Reading the interface between a nanobody and a DUF4279 protein

The target was a DUF4279 domain-containing protein from Pseudomonadota, possibly one domain of a longer chain. All structures and binding effects described here were computed, and none is an experimental result.

Target sequence: MTTTGEVYFAMYGDNFEPDEVTAYIGLTATEIFRKGPRSPDAPLRRNSCWSVSNGKIESDLIDVYEMSEALVTRLAPFAAKIVEAKQKFDLRCVFQTVLWIDQDEEAPMPAIGFGLPVIDFIHIVGATIDIDTYRN

Starting nanobody (VHH): QVQLVESGGGLVQAGGSLRLSCAASGFTSPFAITYWYRQAPGKEREWVAAIENFLGEIEYADSVKGRFTISRDNAKNTVYLQMNSLKPEDTAVYYCYVDSSDEYWGQGTQVTVSA

In silico complex, binder last:
Amino acid sequence: MTTTGEVYFAMYGDNFEPDEVTAYIGLTATEIFRKGPRSPDAPLRRNSCWSVSNGKIESDLIDVYEMSEALVTRLAPFAAKIVEAKQKFDLRCVFQTVLWIDQDEEAPMPAIGFGLPVIDFIHIVGATIDIDTYRN
Amino acid sequence: QVQLVESGGGLVQAGGSLRLSCAASGFTSPFAITYWYRQAPGKEREWVAAIENFLGEIEYADSVKGRFTISRDNAKNTVYLQMNSLKPEDTAVYYCYVDSSDEYWGQGTQVTVSA
Repeated sequence: MTTTGEVYFAMYGDNFEPDEVTAYIGLTATEIFRKGPRSPDAPLRRNSCWSVSNGKIESDLIDVYEMSEALVTRLAPFAAKIVEAKQKFDLRCVFQTVLWIDQDEEAPMPAIGFGLPVIDFIHIVGATIDIDTYRN
Repeated sequence: QVQLVESGGGLVQAGGSLRLSCAASGFTSPFAITYWYRQAPGKEREWVAAIENFLGEIEYADSVKGRFTISRDNAKNTVYLQMNSLKPEDTAVYYCYVDSSDEYWGQGTQVTVSA
């Protein structure tokens, strides 16, 4: 088993159409989810979500500093539009890291952290940080 | 592919407790929703509890609210259903269901509550 990591930037809200966010920002989401259930009798989702990711990385050398900087490099040109979309569509933003950490005690642990360009982006768009870890 | 395995069902007297487990294998989306459904003989399958990975939002059906608690242990890739104050009406096969990029169902675990 090896460690797998993924970093996301996501915007969510209870009353918006994700395709309108794509059109407004000019950046295509990697993944969207719409409010409401897949089944008519289920209670969730209460929010729609628009998200961008560079995908999963499987490596013994997972480095969240590098992964987050790569994503922010892609997102930074859109920061002003993201801020505008957040207000226009009444959205909240999250910068999320998900790690499936190799349980082998000999395996290297991922490097977890954020450089200043990433911190600046997170602050500008008003995002929270969420880090979710799993034993793999 | 995600596989789901339920456990923890059994026979219990009214007023008793059980804890169901849904262990997932494979990668689930950070946006996945896990539901517990139940189906009594001759009845339609109904949801009882849900937990959403992204925001941690939780919902309960009115019939179990205050008695059942859903929770998640990421380290074990497992979702639990703690069932307290069980009633004969809770007798059913309980199914784990994950709504992710695809839909996944477990095989079910029998819960029987005797008077």

Residues are numbered sequentially along each chain, without an antibody numbering scheme.

The starting nanobody lay across the target's strands and an adjoining loop. Its Pro30, Phe31 and Phe54 covered a strand surface that included target Tyr8, Tyr12, Phe33 and Val94. Its Ile33, Tyr35 and Trp47 met the loop around target Pro43 and Leu44. Binder Glu57 and Glu59 formed salt bridges with target Arg46, as did binder Asp99 and Glu103 with target Arg38. Each candidate was made from, and compared with, the incumbent, meaning the best design up to that point.

Candidate 1. F54R+I58L was predicted to bind worse. In CDR2, Phe54 had packed against target Ala10, Tyr12, Cys49, Val94 and Gln96, while Ile58 only grazed target Arg46. The candidate could not be placed reliably on the target. A charge on that largely nonpolar patch is a plausible cause, although the two edits were not separated.

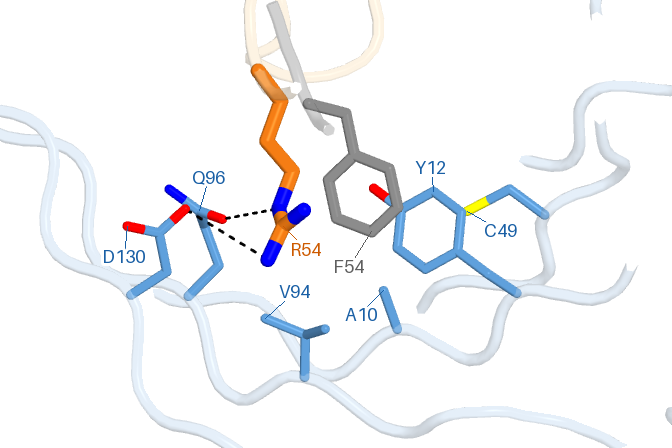
F54R beside target Ala10, Tyr12, Cys49, Val94, Gln96 and Asp130, with the old side chain in gray, the new one in orange and target residues in blue. Each close-up shows one of several predicted models, with close polar atoms joined by dashes; the text counts only contacts that most of the models share.

Candidate 2. I33E+S100F was far inferior by the score. Ile33 in CDR1 had rested on target Leu44 and Arg45, and Ser100 in CDR3 had made a backbone hydrogen bond to target Arg38. No dependable pose emerged. Burying a carboxylate against leucine could be costly, as could fitting a ring into the space of a serine.

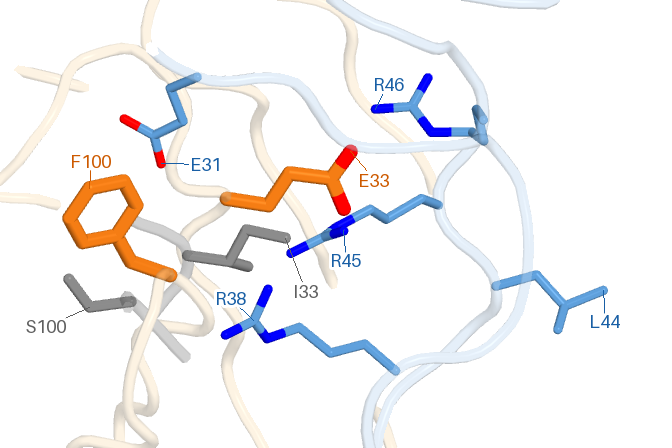
I33E+S100F with target Glu31, Arg38, Leu44, Arg45 and Arg46.

Candidate 3. With L55I+E103D, the modelled interface deteriorated. In CDR2, Ile55 kept the leucine's contact with target Tyr12 but lost target Asn47. In CDR3, Asp103 no longer held the glutamate's salt bridge to target Arg38, perhaps because it is one carbon shorter. The binder's grip on target Asp41, Ala42 and Leu44 also loosened. Even conservative edits change a side chain's reach and shape.

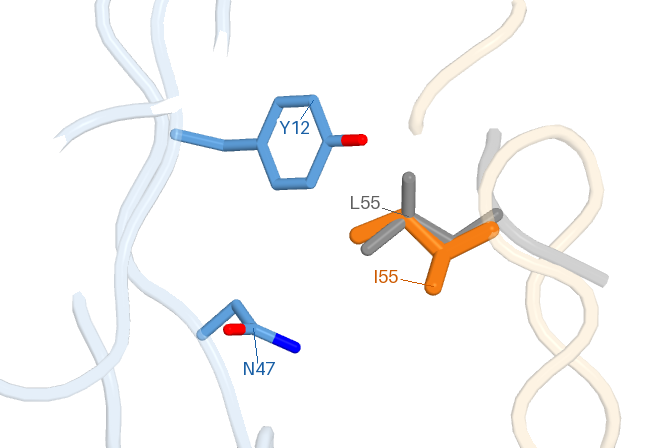
L55I beside target Tyr12 and Asn47.

Candidate 4. S29K was predicted to be harmful. Ser29 in CDR1 had only brushed target Glu31, and the lysine variant had no trustworthy pose. Although a nearby acid might seem to invite a lysine, the site may lack room for one. The serine's slight contact does not explain the result.

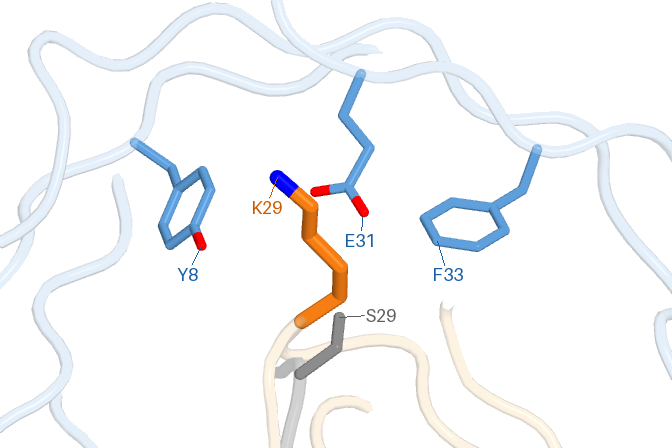
S29K laid onto the incumbent's pose, near target Tyr8, Glu31 and Phe33.

Candidate 5. F31Y+Y35R was predicted to bind far worse. Binder Phe31 had packed against target Tyr8, Phe33, Cys49 and Ser51. Binder Tyr35 had lain on target Ala42 and Pro43 and hydrogen-bonded to the backbone of Leu44. The candidate's placement was uncertain. Either a buried hydroxyl at 31 or a positive charge facing the arginine-rich target loop could have been responsible.

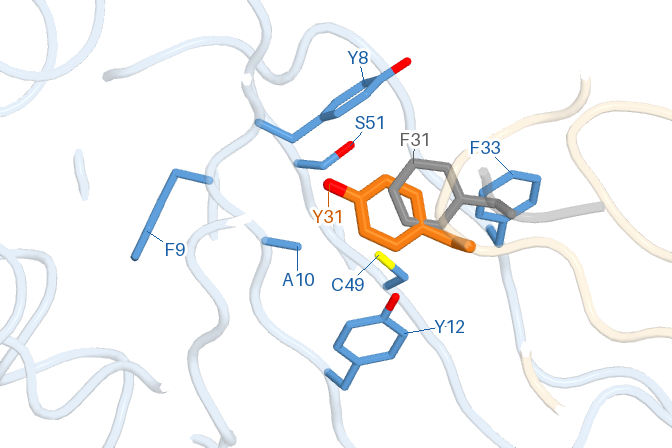
F31Y among target Tyr8, Phe9, Ala10, Tyr12, Phe33, Cys49 and Ser51.

Candidate 6. F31D+E103D was predicted to be severely damaging. It replaced the binder's well-packed ring at 31 with a small acid and shortened a salt-bridge partner of target Arg38, leaving no reliable pose. Candidate 3 had kept a pose despite E103D, so suspicion falls more on burying a charge at 31, though that edit was never tested alone.

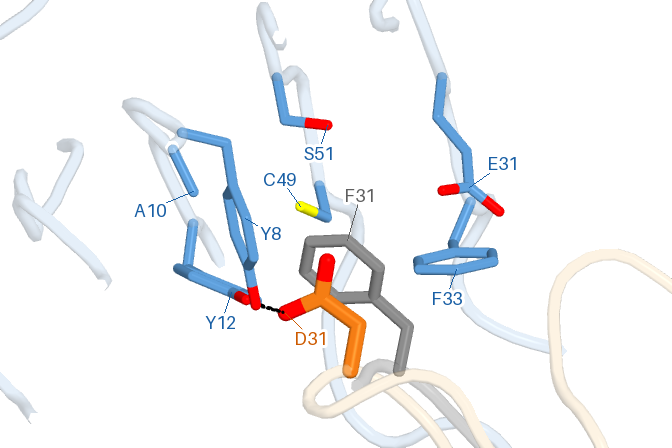
F31D among target Tyr8, Ala10, Tyr12, Glu31, Phe33, Cys49 and Ser51.

Candidate 7. F54L+E57D was inferior by the score. Of the phenylalanine's contacts, binder Leu54 retained only target Val94. Binder Asp57 scarcely reached target Arg46 and Asn47, where the glutamate had made a salt bridge and a hydrogen bond. Both sites lost contact, so the blame cannot be divided. With candidate 1, this suggests that position 54 benefits from a broad nonpolar ring.

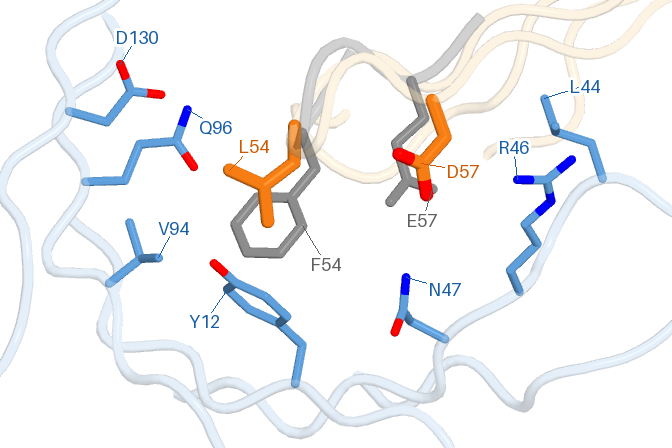
F54L+E57D with target Tyr12, Leu44, Arg46, Asn47, Val94, Gln96 and Asp130.

Candidate 8. For S100K, the prediction was much worse binding. Binder Ser100 had bonded to target Arg38 through its backbone, which lysine could in principle also do, yet no convincing pose was found. The side chain evidently mattered too. Crowding would fit both this result and the phenylalanine in candidate 2.

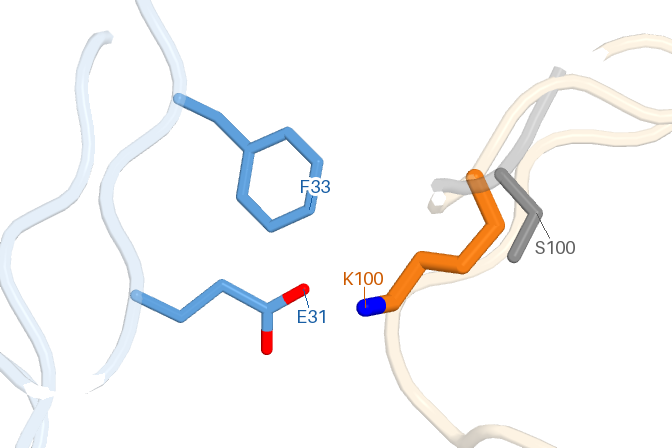
S100K laid onto the incumbent's pose, near target Glu31 and Phe33.

Candidate 9. I33V was predicted to be advantageous. Binder Val33 packed on target Leu44 and Arg45 just as isoleucine had, and the differences appeared elsewhere. Binder Asp99 gained a backbone hydrogen bond to target Arg45, Ser101 bonded to target Glu31, and Pro30 reached target Gln96, while Phe31 left target Tyr8. Trimming one carbon may have let the loops settle while keeping the site nonpolar. This candidate became the incumbent.

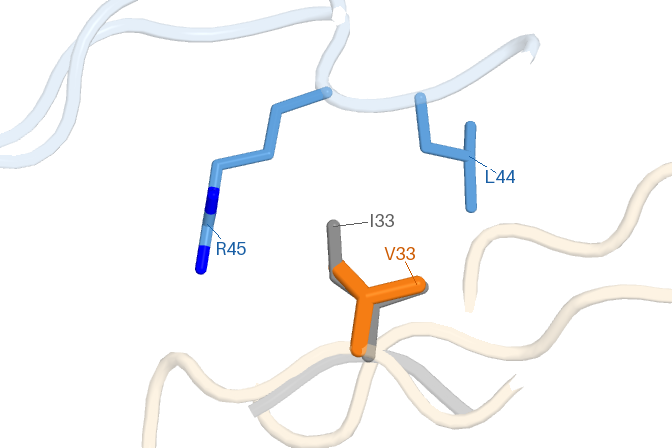
I33V beside target Leu44 and Arg45.

Candidate 10. S101T was predicted to be harmless, scoring about level with the incumbent. Threonine, which also carries a hydroxyl, preserved this CDR3 residue's hydrogen bond to target Glu31. A peripheral contact between binder Ala75 and target Arg135 disappeared. The edit was not retained.

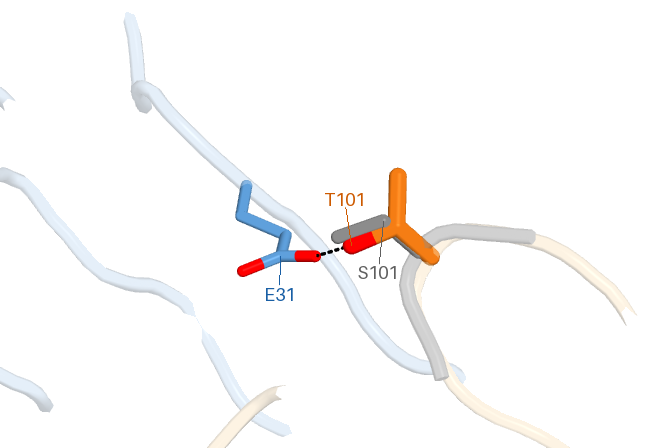
S101T beside target Glu31.

Candidate 11. P30F+S101T improved the modelled interface. In CDR1, Phe30 kept the proline's contacts with target Tyr8 and Gln96 and exchanged Val98 for Ala10. Neighbouring Phe31 gained packing on target Arg45 and Asn47. Binder Thr101 held target Glu31 and added a backbone hydrogen bond to Arg38. Since S101T alone had been neutral, the gain probably came from the ring covering the strands, perhaps helped by the threonine. Both edits were carried forward.

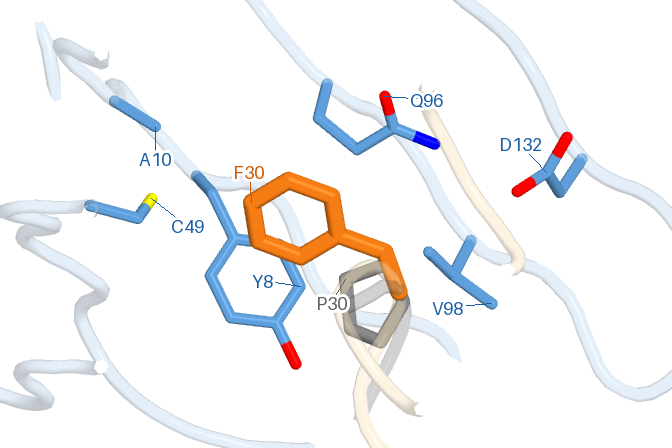
P30F among target Tyr8, Ala10, Cys49, Gln96, Val98 and Asp132.

Candidate 12. Y35P+S100T was predicted to be very harmful. Binder Tyr35 had contacted target Ala42, Pro43 and Leu44, and Ser100 had bonded to target Arg38. The variant could not be positioned with confidence. Proline lacks a backbone NH and could disrupt the nanobody strand that carries position 35, while threonine adds a branch at the possibly cramped position 100.

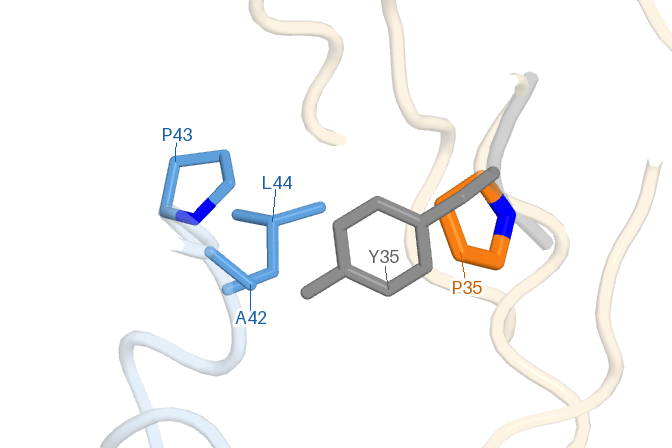
Y35P laid onto the incumbent's pose, near target Ala42, Pro43 and Leu44.

Candidate 13. The modelled interface deteriorated under F31N. Binder Asn31 kept target Phe33 and the backbone bond to Arg45, and even added a hydrogen bond to Arg45. However, it lost the ring's packing on target Arg45, Asn47 and Cys49. Binder Phe30 picked up target Cys49 and Ser51, apparently without making up the difference. This single edit suggests that nonpolar bulk was worth more here than another polar bond.

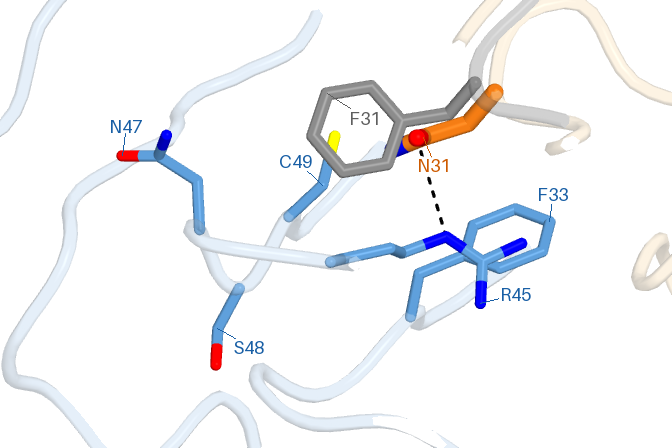
F31N beside target Phe33, Arg45, Asn47, Ser48 and Cys49.

Candidate 14. S29I+N53I scored far below the incumbent. Binder Ser29 had by then come to rest on target Phe33, whereas Asn53 in CDR2 hardly touched target Tyr134. No credible pose resulted, and these modest contacts do not account for so large a loss. Branched side chains may have crowded the interface or distorted the binder's loops.

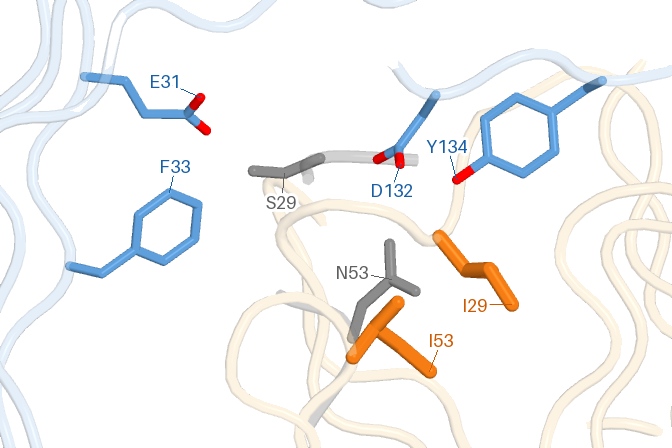
S29I+N53I laid onto the incumbent's pose, near target Glu31, Phe33, Asp132 and Tyr134.

Candidate 15. Y35V+E57D was predicted to bind better. Binder Val35 gave up nearly all the tyrosine's contacts, but framework Tyr37 gained a hydrogen bond to target Asp41 and Ala50 reached target Pro43. In the incumbent, Glu57 had hydrogen-bonded to target Asn47 and the backbone of Arg46. Asp57 formed a salt bridge with that arginine instead, and binder Ile58 gained a backbone bond to it. The smaller residues may have let the target loop sit closer. Neither edit was isolated, and E57D had been part of the inferior candidate 7, so its value may depend on its surroundings. Both edits were kept.

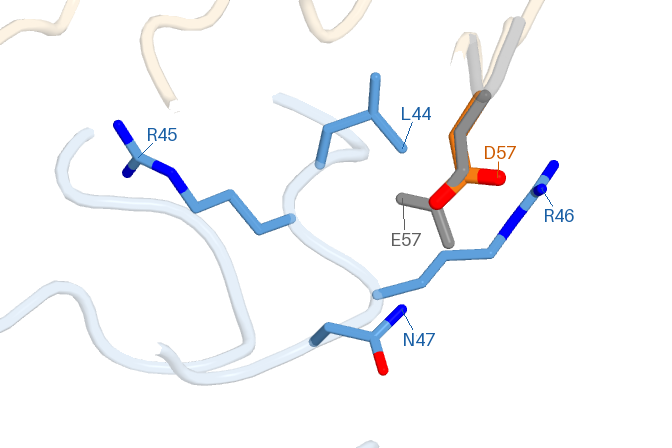
E57D beside target Leu44, Arg45, Arg46 and Asn47.

The best design overall combined P30F+I33V+Y35V+E57D+S101T. It was predicted to bind far better than the starting nanobody, and its interface was modelled with confidence.

Final sequence: QVQLVESGGGLVQAGGSLRLSCAASGFTSFFAVTVWYRQAPGKEREWVAAIENFLGDIEYADSVKGRFTISRDNAKNTVYLQMNSLKPEDTAVYYCYVDSTDEYWGQGTQVTVSA

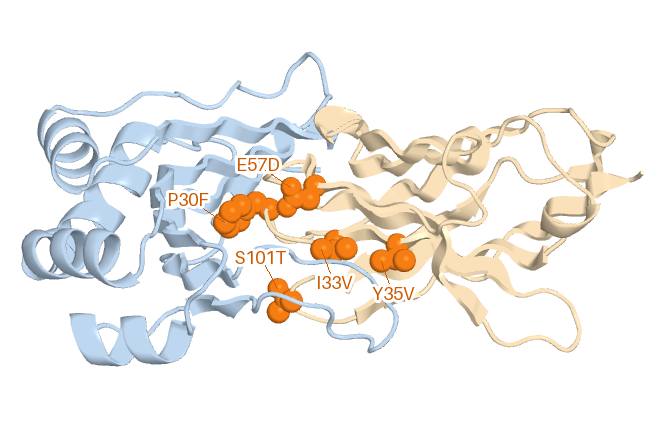
The whole final complex, with the target in pale blue, the binder in pale orange and side chains that differ from the start as orange spheres.

For this target, the predictions favor phenylalanines at binder positions 30, 31 and 54, covering the strand surface around target Tyr8, Tyr12, Phe33, Cys49 and Val94. Against the target loop at Pro43 to Arg45, they favor a compact valine at 33 and accept another at 35 alongside Asp57, with binder Tyr37 and Trp47 bonding to target Asp41. The target's arginines are met by acids, with binder 57 and 59 facing Arg46 and binder 99 facing Arg38 and Arg45. A hydroxyl at binder 101 suits target Glu31.

The predictions argue against enlarging the binder's serines at 29 and 100 or making position 31 polar. More tentatively, because these edits came in pairs, they discourage a charge at 33, arginine or proline at 35, loss of the ring at 54, and changes to Leu55 and Glu103.